# Nanobody mutations against the toxin RelE

Target, the bacterial addiction module toxin RelE: MKLQYRPAAISDIGKPSDYIADVLKNRSAANRLKSKILAGVSLLGDNPYMGTPLSSRYDGVPEDIRFLVISKQLVFYKVTETGIEVIRVLDGRTDYLVHLFGAEEPE

Starting nanobody, numbered sequentially along its chain: EVQLVESGGGQVETGGSLRLSCQASGSTSRIASMAWFRQRPGKEREFVATIEIKSGTATYGSSVKGRFTISRDNAKSTVYLQMNSLKPEDTAVYYCYAQDFSDESWGQGTQVTVSS

A model of the two together, with the target as the first chain:
């Protein structure tokens, strides 16, 4: 299946890597994190349903959103007719539902 | 926190069968899915199978589909991998994996060796 990334997902992958490289001065660890995320996402091409439905835990979320956990990062994605669409990559220790859904409704 | 303990590995001849078990302990009610991965010497970790704990829906990697079966016993917090028609290419360390909505857990691995 074809892999596609939303622009926000590309940015999500880059931000933690930039922090590790630039602030923590550890380019090797930054590269490893990015590589782990990309390698994990690449498995979805042949295994689109290996992630867990978000609706298995939360009411009121879209039924077609799944997630995969890689090094405490949640990769949110959909299985579409043409392939895999990566929506966001968010830290599982944060308020990720707000980041995933709440950007449309400022309060 | 979730701890995973694999068992059932060993040596078997080509064409033989083995059944792996993985028992989860700790915060097991939060587990959304459990899976098996494997790593051959010098190769990257490869997806084998996953099962959604609530629904029982299973998904398989292409190299094992039709030969391996993942199943669960929720009362024992345990998943199984039945491996049939084993080939030398199946020789690897098999890792149990669990994920919830915050983190992932891995077992220490169990060796499977398939002799020709």
């Amino acid at each position: 299946m074809k892999l596609q990334y939303r622009p926000a997902a590309i940015s999500d992958i880059g931000k933690p890597s930039d922090y590790i490289a630039d602030v923590l001065k550890n380019r090797s660890a930054a590269n490893r994190l990015k590589s782990k995320i990309l390698a994990g996402v690449s498995l979805l091409g042949d295994n689109p349903y290996m992630g867990t439905p978000l609706s298995s835990r939360y009411d009121g979320v879209p039924e077609d959103i799944r997630f995969l956990v890689i090094s405490k990062q949640l990769v949110f994605y959909k299985v579409t007719e043409t392939g895999i669409e990566v929506i966001r990559v968010l830290d599982g220790r944060t308020d990720y539902l707000v980041h995933l859904f709440g950007a449309e409704e400022p309060e | 926190e979730v701890q995973l303990v694999e068992s059932g590995g060993g040596q078997v001849e080509t064409g033989g069968s083995l059944r792996l078990s993985c028992q989860a302990s700790g915060s097991t009610s939060r587990i959304a899915s459990m899976a098996w991965f494997r790593q051959r010497p010098g190769k990257e970790r490869e997806f084998v199978a996953t099962i959604e704990i609530k629904s029982g829906t299973a998904t398989y990697g292409s190299s094992v589909k039709g030969r391996f079966t993942i199943s669960r016993d929720n009362a024992k917090s345990t998943v199984y991998l039945q491996m049939n028609s084993l080939k030398p290419e199946d020789t690897a360390v098999y890792y149990c994996y669990a994920q919830d909505f915050s983190d992932e857990s891995w077992g220490q691995g169990t060796q499977v060796t398939v002799s020709s």

Every structure and binding outcome here comes from computation, and none has been measured.

## CDR3 and CDR2

Should I prioritize S102->D when choosing which binders to make? S102 sits in the nanobody's CDR3, and its contacts are unknown because the starting design has no reliable placement on RelE.

Prediction: No, deprioritize it; predicted binding falls. The candidate also lacks a reliable placement, so contacts cannot explain the decline.

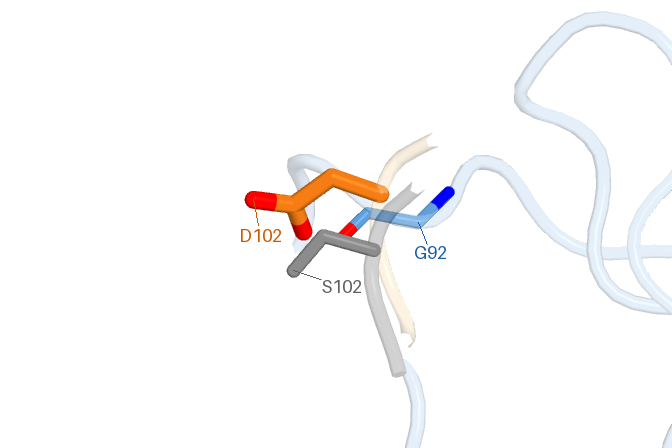
Nanobody S102->D near target G92, with the old side chain in gray, the new one in orange and target residues in blue. These views use one predicted model apiece and draw its polar contacts as dashes; the description keeps to bonds found in a majority of the models.

Might a candidate combining E52->A in CDR2 with D100->E and F101->P in CDR3 be expected to bind more poorly? None of the original residues has an established partner.

Prediction: Yes, poorer binding is expected. The complex stays uncertain, and no one mutation can be blamed.

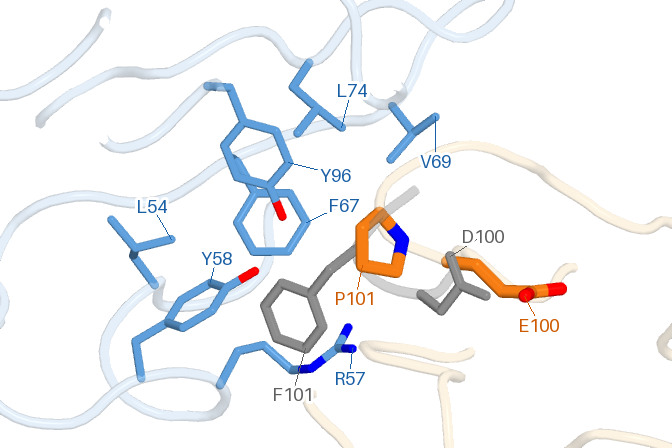
Nanobody F101->P and D100->E, with target R57, F67, V69 and Y96.

Could you help me check whether E52->K, S102->W and D103->L together make a better predicted binder? These CDR2 and CDR3 positions likewise have no known contacts.

Prediction: No, it is computed to be a poorer binder. Reversing a charge and adding two hydrophobic side chains yields no convincing complex. The starting design remains the parent sequence, on which the next candidate is built.

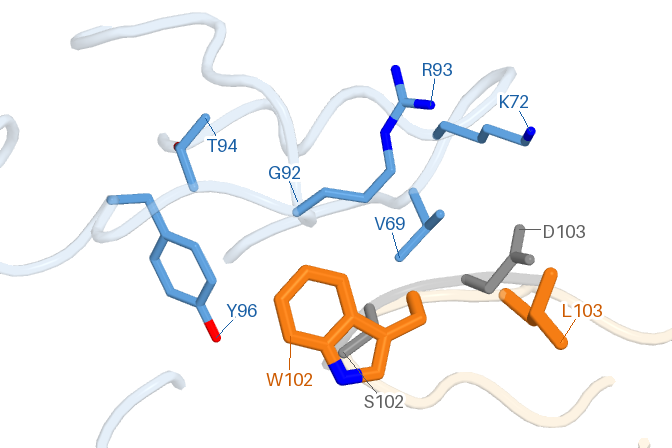
Nanobody S102->W and D103->L, with target K72, G92 and Y96.

## The far end of CDR3

Does E104->D reduce the predicted affinity for the target? The nanobody's E104 has no defined contact in the parent sequence.

Prediction: No, modelled affinity increases, and E104->D is carried forward. A credible complex appears, with D104 resting against V69 in a target strand. Aspartate keeps the charge on a side chain one carbon shorter, which may fit better here, though this contact alone hardly explains the change.

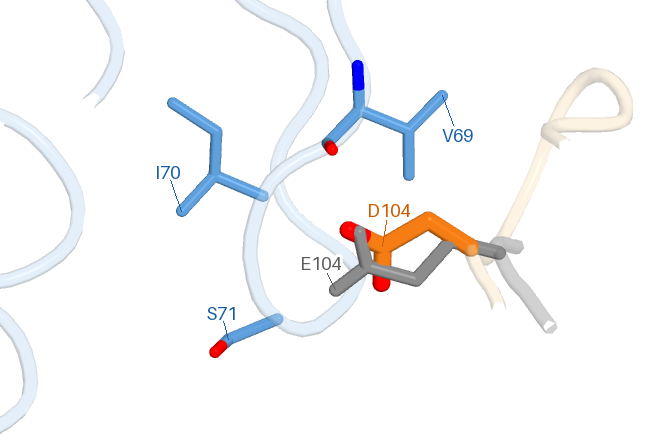
Nanobody E104->D, with target V69, I70 and S71.

Should D104->Y be a priority for synthesis? The nanobody's D104 lies against target V69.

Prediction: No; predicted binding falls sharply, and the complex becomes uncertain again. Although a ring could in principle pack well against valine, this position seems to prefer a short acidic side chain.

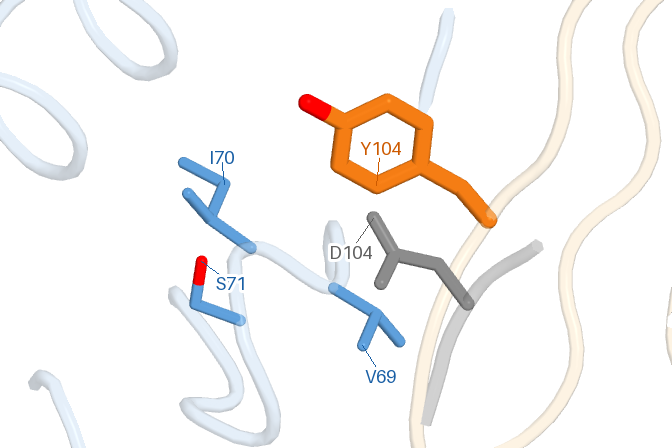
Nanobody D104->Y, with target V69, I70 and S71.

Might S102->D be expected to weaken binding now that D104 is present? In this parent sequence, S102 hydrogen bonds to the backbone of G92 in a target loop.

Prediction: Yes, much poorer binding is expected, with no dependable binding geometry. Serine can donate a hydrogen bond to a backbone carbonyl, whereas charged aspartate cannot, which may account for the loss.

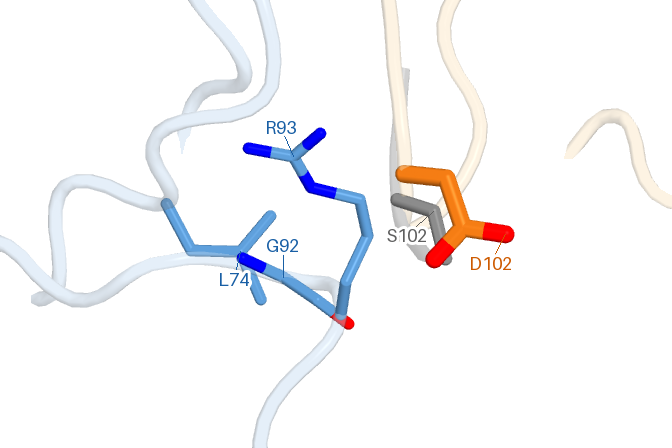
Nanobody S102->D, with target L74, G92 and R93.

Is a version with K54->S, Q99->M and D104->P a better predicted binder than the parent sequence? In CDR2, K54 grazes target S56. In CDR3, Q99 hydrogen bonds to target T52 and the V69 backbone, and both Q99 and D104 lean on V69.

Prediction: No, it is modelled as a far poorer binder, without a trustworthy placement. Methionine lacks glutamine's hydrogen-bonding amide and proline constrains the backbone, but the three effects cannot be separated.

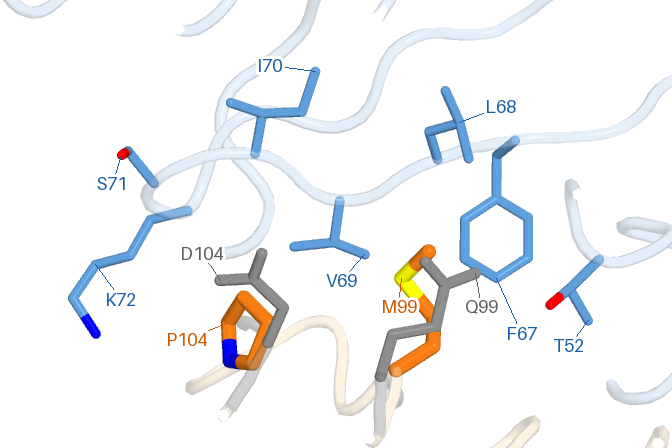
Nanobody Q99->M and D104->P, overlaid on the parent's pose, with target T52, V69 and S71.

## CDR2 and the middle of CDR3

Does E52->D lower the computed affinity? The nanobody's E52, in CDR2, sits against P53 in a target loop.

Prediction: Yes, modelled affinity drops steeply, and the nanobody no longer settles convincingly on RelE. The charge is unchanged, so glutamate's extra reach probably matters. The same shortening that helps at position 104 hurts here.

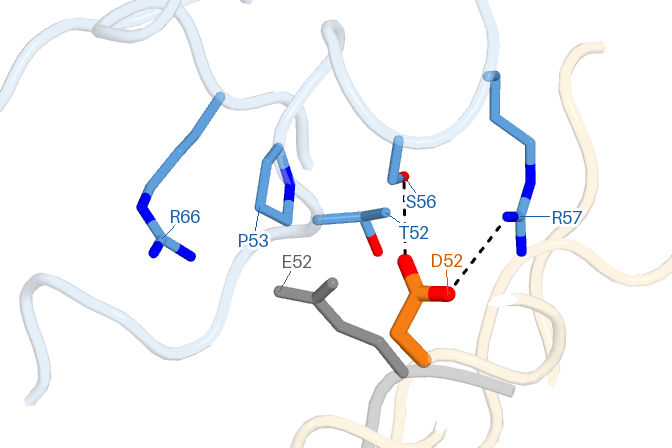
Nanobody E52->D, with target P53, R57 and R66.

Should I put F101->M high on the list to make? The nanobody's F101 packs against target R57 and F67, while its backbone hydrogen bonds to target Y96.

Prediction: No, deprioritize it; predicted binding falls a long way, and the pose becomes unreliable. Methionine is hydrophobic but flexible, and probably cannot replace a flat ring against arginine and phenylalanine.

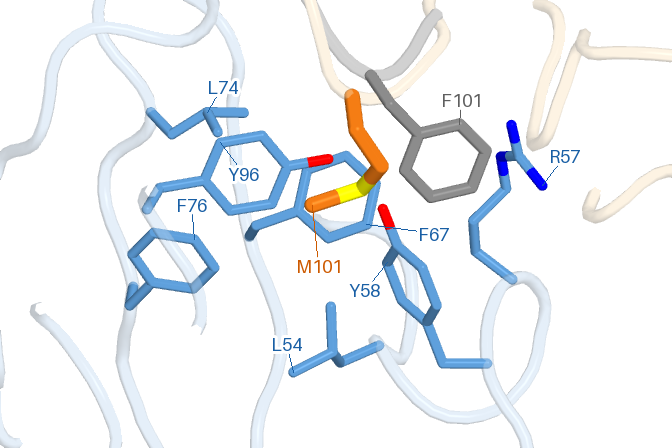
Nanobody F101->M, with target R57, Y58, F67 and Y96.

Might the F101->Y candidate be expected to bind more poorly? It replaces the same ring, which touches target R57 and F67.

Prediction: No; it should bind better, and it becomes the parent sequence. Y101 keeps that packing and the backbone bond to target Y96, and adds a hydrogen bond to target S56. The nanobody's E52 also gains a salt bridge with target R66. The hydroxyl likely helps by adding a polar anchor while preserving the ring's fit.

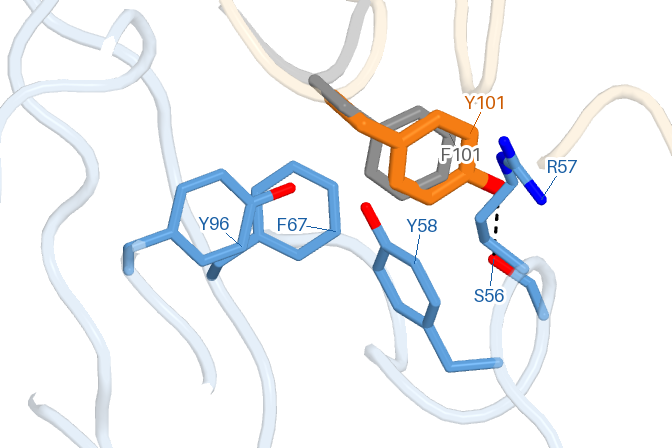
Nanobody F101->Y, with target S56, R57, F67 and Y96.

Would you check whether D100->Y gives a better predicted binder? The nanobody's D100 only brushes target F67 and V69.

Prediction: No, it is computed to be much poorer, and no clear binding mode survives. Such light contacts do not explain the drop; perhaps a bulky ring disturbs the shape of CDR3.

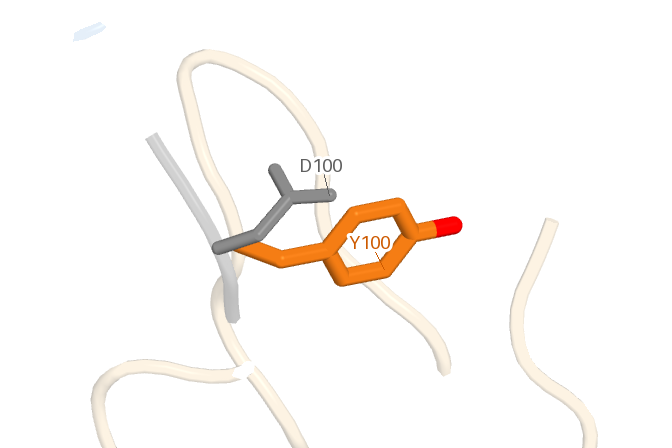
Nanobody D100->Y, overlaid on the parent's pose, with no target residue near enough to draw.

## CDR1 and the contacts across the loops

Does R30->E reduce the modelled affinity? R30, in the nanobody's CDR1, makes no lasting contact with RelE.

Prediction: No, predicted affinity increases, and R30->E joins the parent sequence. E30 forms a salt bridge with R57 in a target helix. The likely benefit is that a positive charge, which could repel that arginine, gives way to one that attracts it.

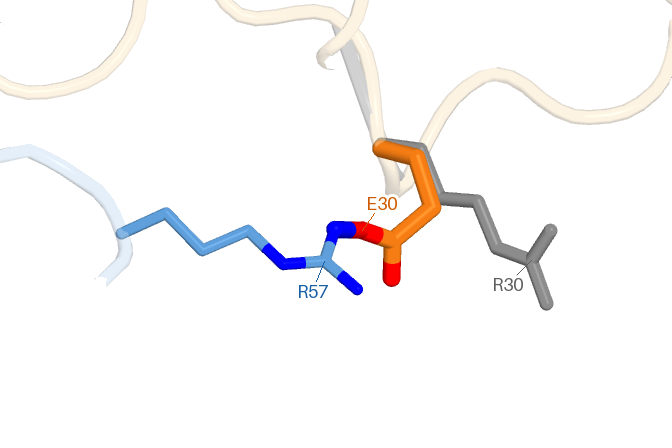
Nanobody R30->E, with target R57.

Is Q99->S worth prioritizing? The nanobody's Q99 hydrogen bonds to target T52 and to the backbone of target F67 and V69, and packs against both strand residues.

Prediction: No; computed binding falls heavily. S99 holds no steady contact, and the salt bridge from nanobody E52 to target R66 disappears too. Serine is polar but probably too short to link the target's loop and strand as glutamine does.

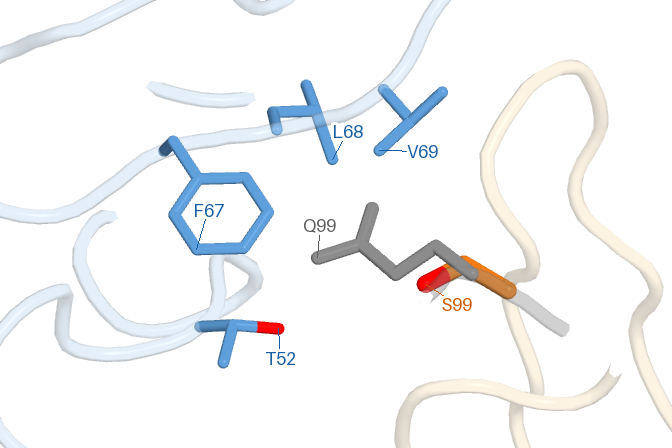
Nanobody Q99->S, with target T52, F67 and V69.

Might E30->D, E52->D and D104->G together be expected to weaken binding? The nanobody's E30 pairs with target R57, and its E52 touches target P53 and pairs with R66. Its D104 lies against target V69 and I70 and hydrogen bonds to the backbone of S71 and K72.

Prediction: Yes, far poorer binding is expected, and the placement turns doubtful. Two acids lose reach and a third is removed. E52->D is damaging alone in an earlier parent sequence and may suffice here, so the other mutations cannot be judged.

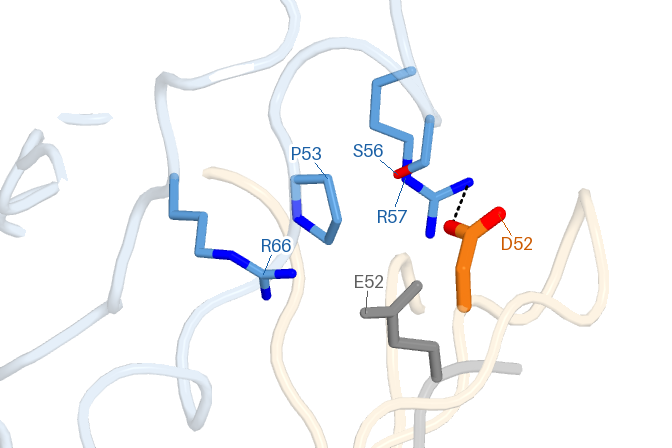
Nanobody E52->D, with target P53, R57 and R66.

Is the Y101->W version predicted to outperform the parent sequence? The nanobody's Y101 hydrogen bonds to target S56, packs against R57 and F67, and bonds through its backbone to Y96.

Prediction: No, it is modelled as a poorer binder. W101 touches target L54, S56, R57, Y58 and F67 and keeps the Y96 bond. However, the hydrogen bond to S56 is lost, as is the one from nanobody S102 to target G92. Broader packing apparently fails to compensate, perhaps because the larger ring shifts the loop.

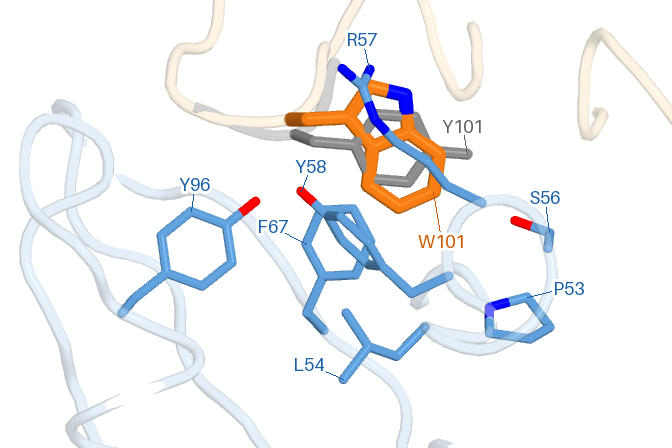
Nanobody Y101->W, with target L54, S56, R57, Y58 and F67.

## CDR2 and the edges of the interface

Does K54->R cost any predicted affinity? The nanobody's K54 hydrogen bonds to the backbone of target S56.

Prediction: No, modelled affinity holds about steady. R54 makes the same bond, suggesting that either long, basic side chain can serve. The parent sequence keeps K54.

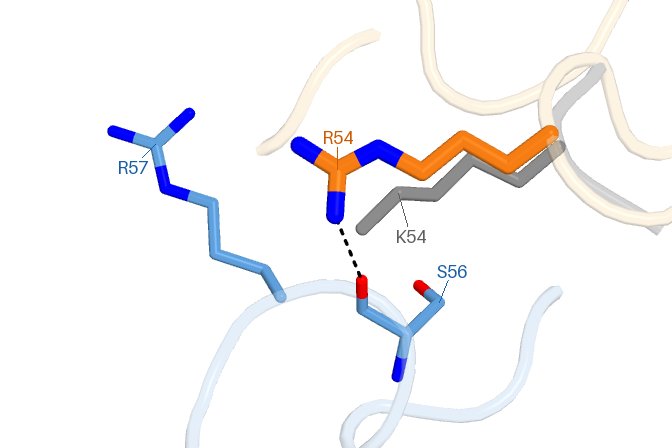
Nanobody K54->R, with target S56 and R57.

Should I prioritize a candidate with T28->V, T59->Y and Y97->Q? T28 in CDR1 has no persistent contact, T59 in CDR2 touches target Y49, and Y97 in CDR3 hydrogen bonds to the backbone of target V69.

Prediction: Yes, prioritize it; predicted binding rises, and all three mutations are carried forward. Y59 spreads across target N47, Y49 and M50, while V28 has no steady partner and Q97 only skims V69. Besides Y97's bond, the nanobody loses the E52 salt bridge to target R66, the K54 bond to S56 and the Q99 bond to F67. Wider coverage by the tyrosine may outweigh these losses, but no candidate isolates its contribution.

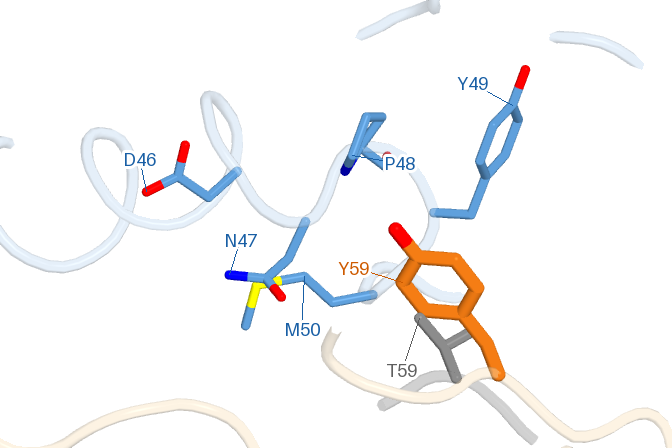
Nanobody T59->Y, with target N47, P48, Y49 and M50.

Might S55->G be expected to make binding poorer? The nanobody's S55, in CDR2, has no regular partner on RelE.

Prediction: No; binding should be similar. G55 has no partner either, so this side chain probably contributes little. The parent sequence retains S55.

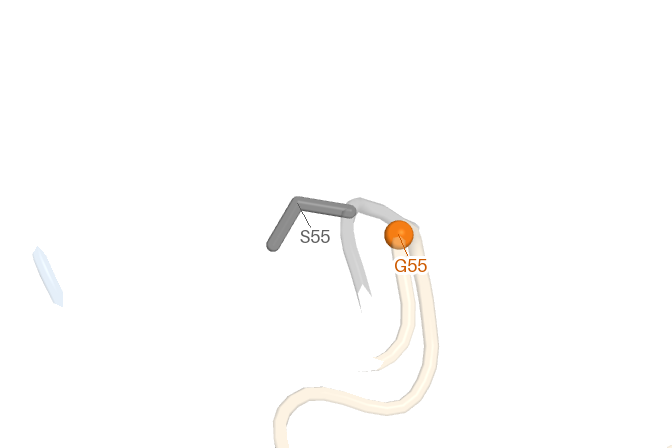
Nanobody S55->G, with no target residue within drawing range.

Could you check whether D100->G makes a better predicted binder? The nanobody's D100 still makes only glancing contact with target F67 and V69.

Prediction: No, the two are computed to be on par, and D100 stays. G100 keeps the same faint contacts. The acid seems dispensable, which suggests that tyrosine's trouble here comes from bulk rather than lost charge.

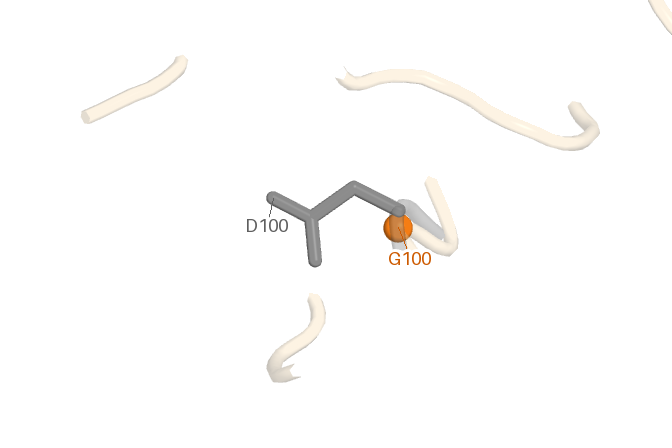
Nanobody D100->G, with no target residue close enough to show.

## The whole interface

The best design carries T28->V, R30->E, T59->Y, Y97->Q, F101->Y and E104->D. It is predicted to bind far better than the starting nanobody, and its interface is modelled with confidence.

Final sequence: EVQLVESGGGQVETGGSLRLSCQASGSVSEIASMAWFRQRPGKEREFVATIEIKSGTAYYGSSVKGRFTISRDNAKSTVYLQMNSLKPEDTAVYYCQAQDYSDDSWGQGTQVTVSS

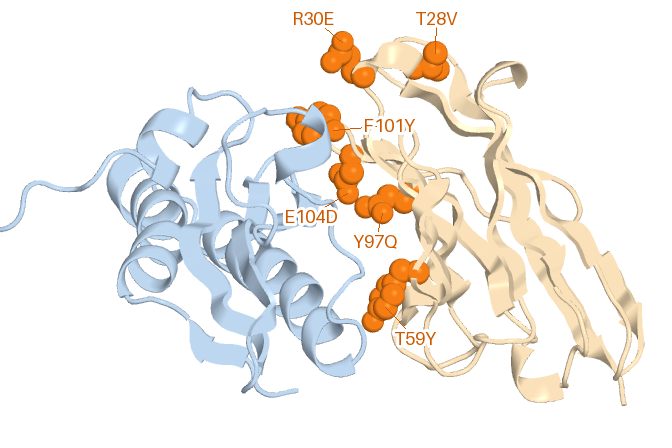
The final complex, with the target in pale blue, the nanobody in pale orange and the side chains that differ from the start as orange spheres.

What does RelE want from a binder?

The predictions favor a CDR3 that combines close packing with well-placed polar groups. Nanobody position 99 calls for glutamine, long enough to hydrogen bond to both target T52 and the V69 backbone. Position 101 calls for an aromatic ring against target R57 and F67, preferably tyrosine, whose hydroxyl reaches S56. Serine suits position 102 beside target G92, and the short acid aspartate suits position 104 beside V69. Between them, D103 forms a salt bridge with target K72, though it is never varied alone.

Outside CDR3, the predictions favor glutamate at position 30 to pair with target R57, and glutamate at position 52 against target P53. The target loop around N47, Y49 and M50 is covered by the nanobody's Y59, T50 and framework residues F37 and F47, while nanobody S33 hydrogen bonds to target T52. The evidence for Y59 comes only from a combined mutation, and those other residues are untested.

The models argue against shortening the nanobody's E52 or Q99, replacing the ring at 101 with methionine or enlarging it to tryptophan, putting aspartate at 102, and placing tyrosine at 100 or 104. Arginine at 54 and glycine at 55 or 100 are each tolerated, with no predicted gain.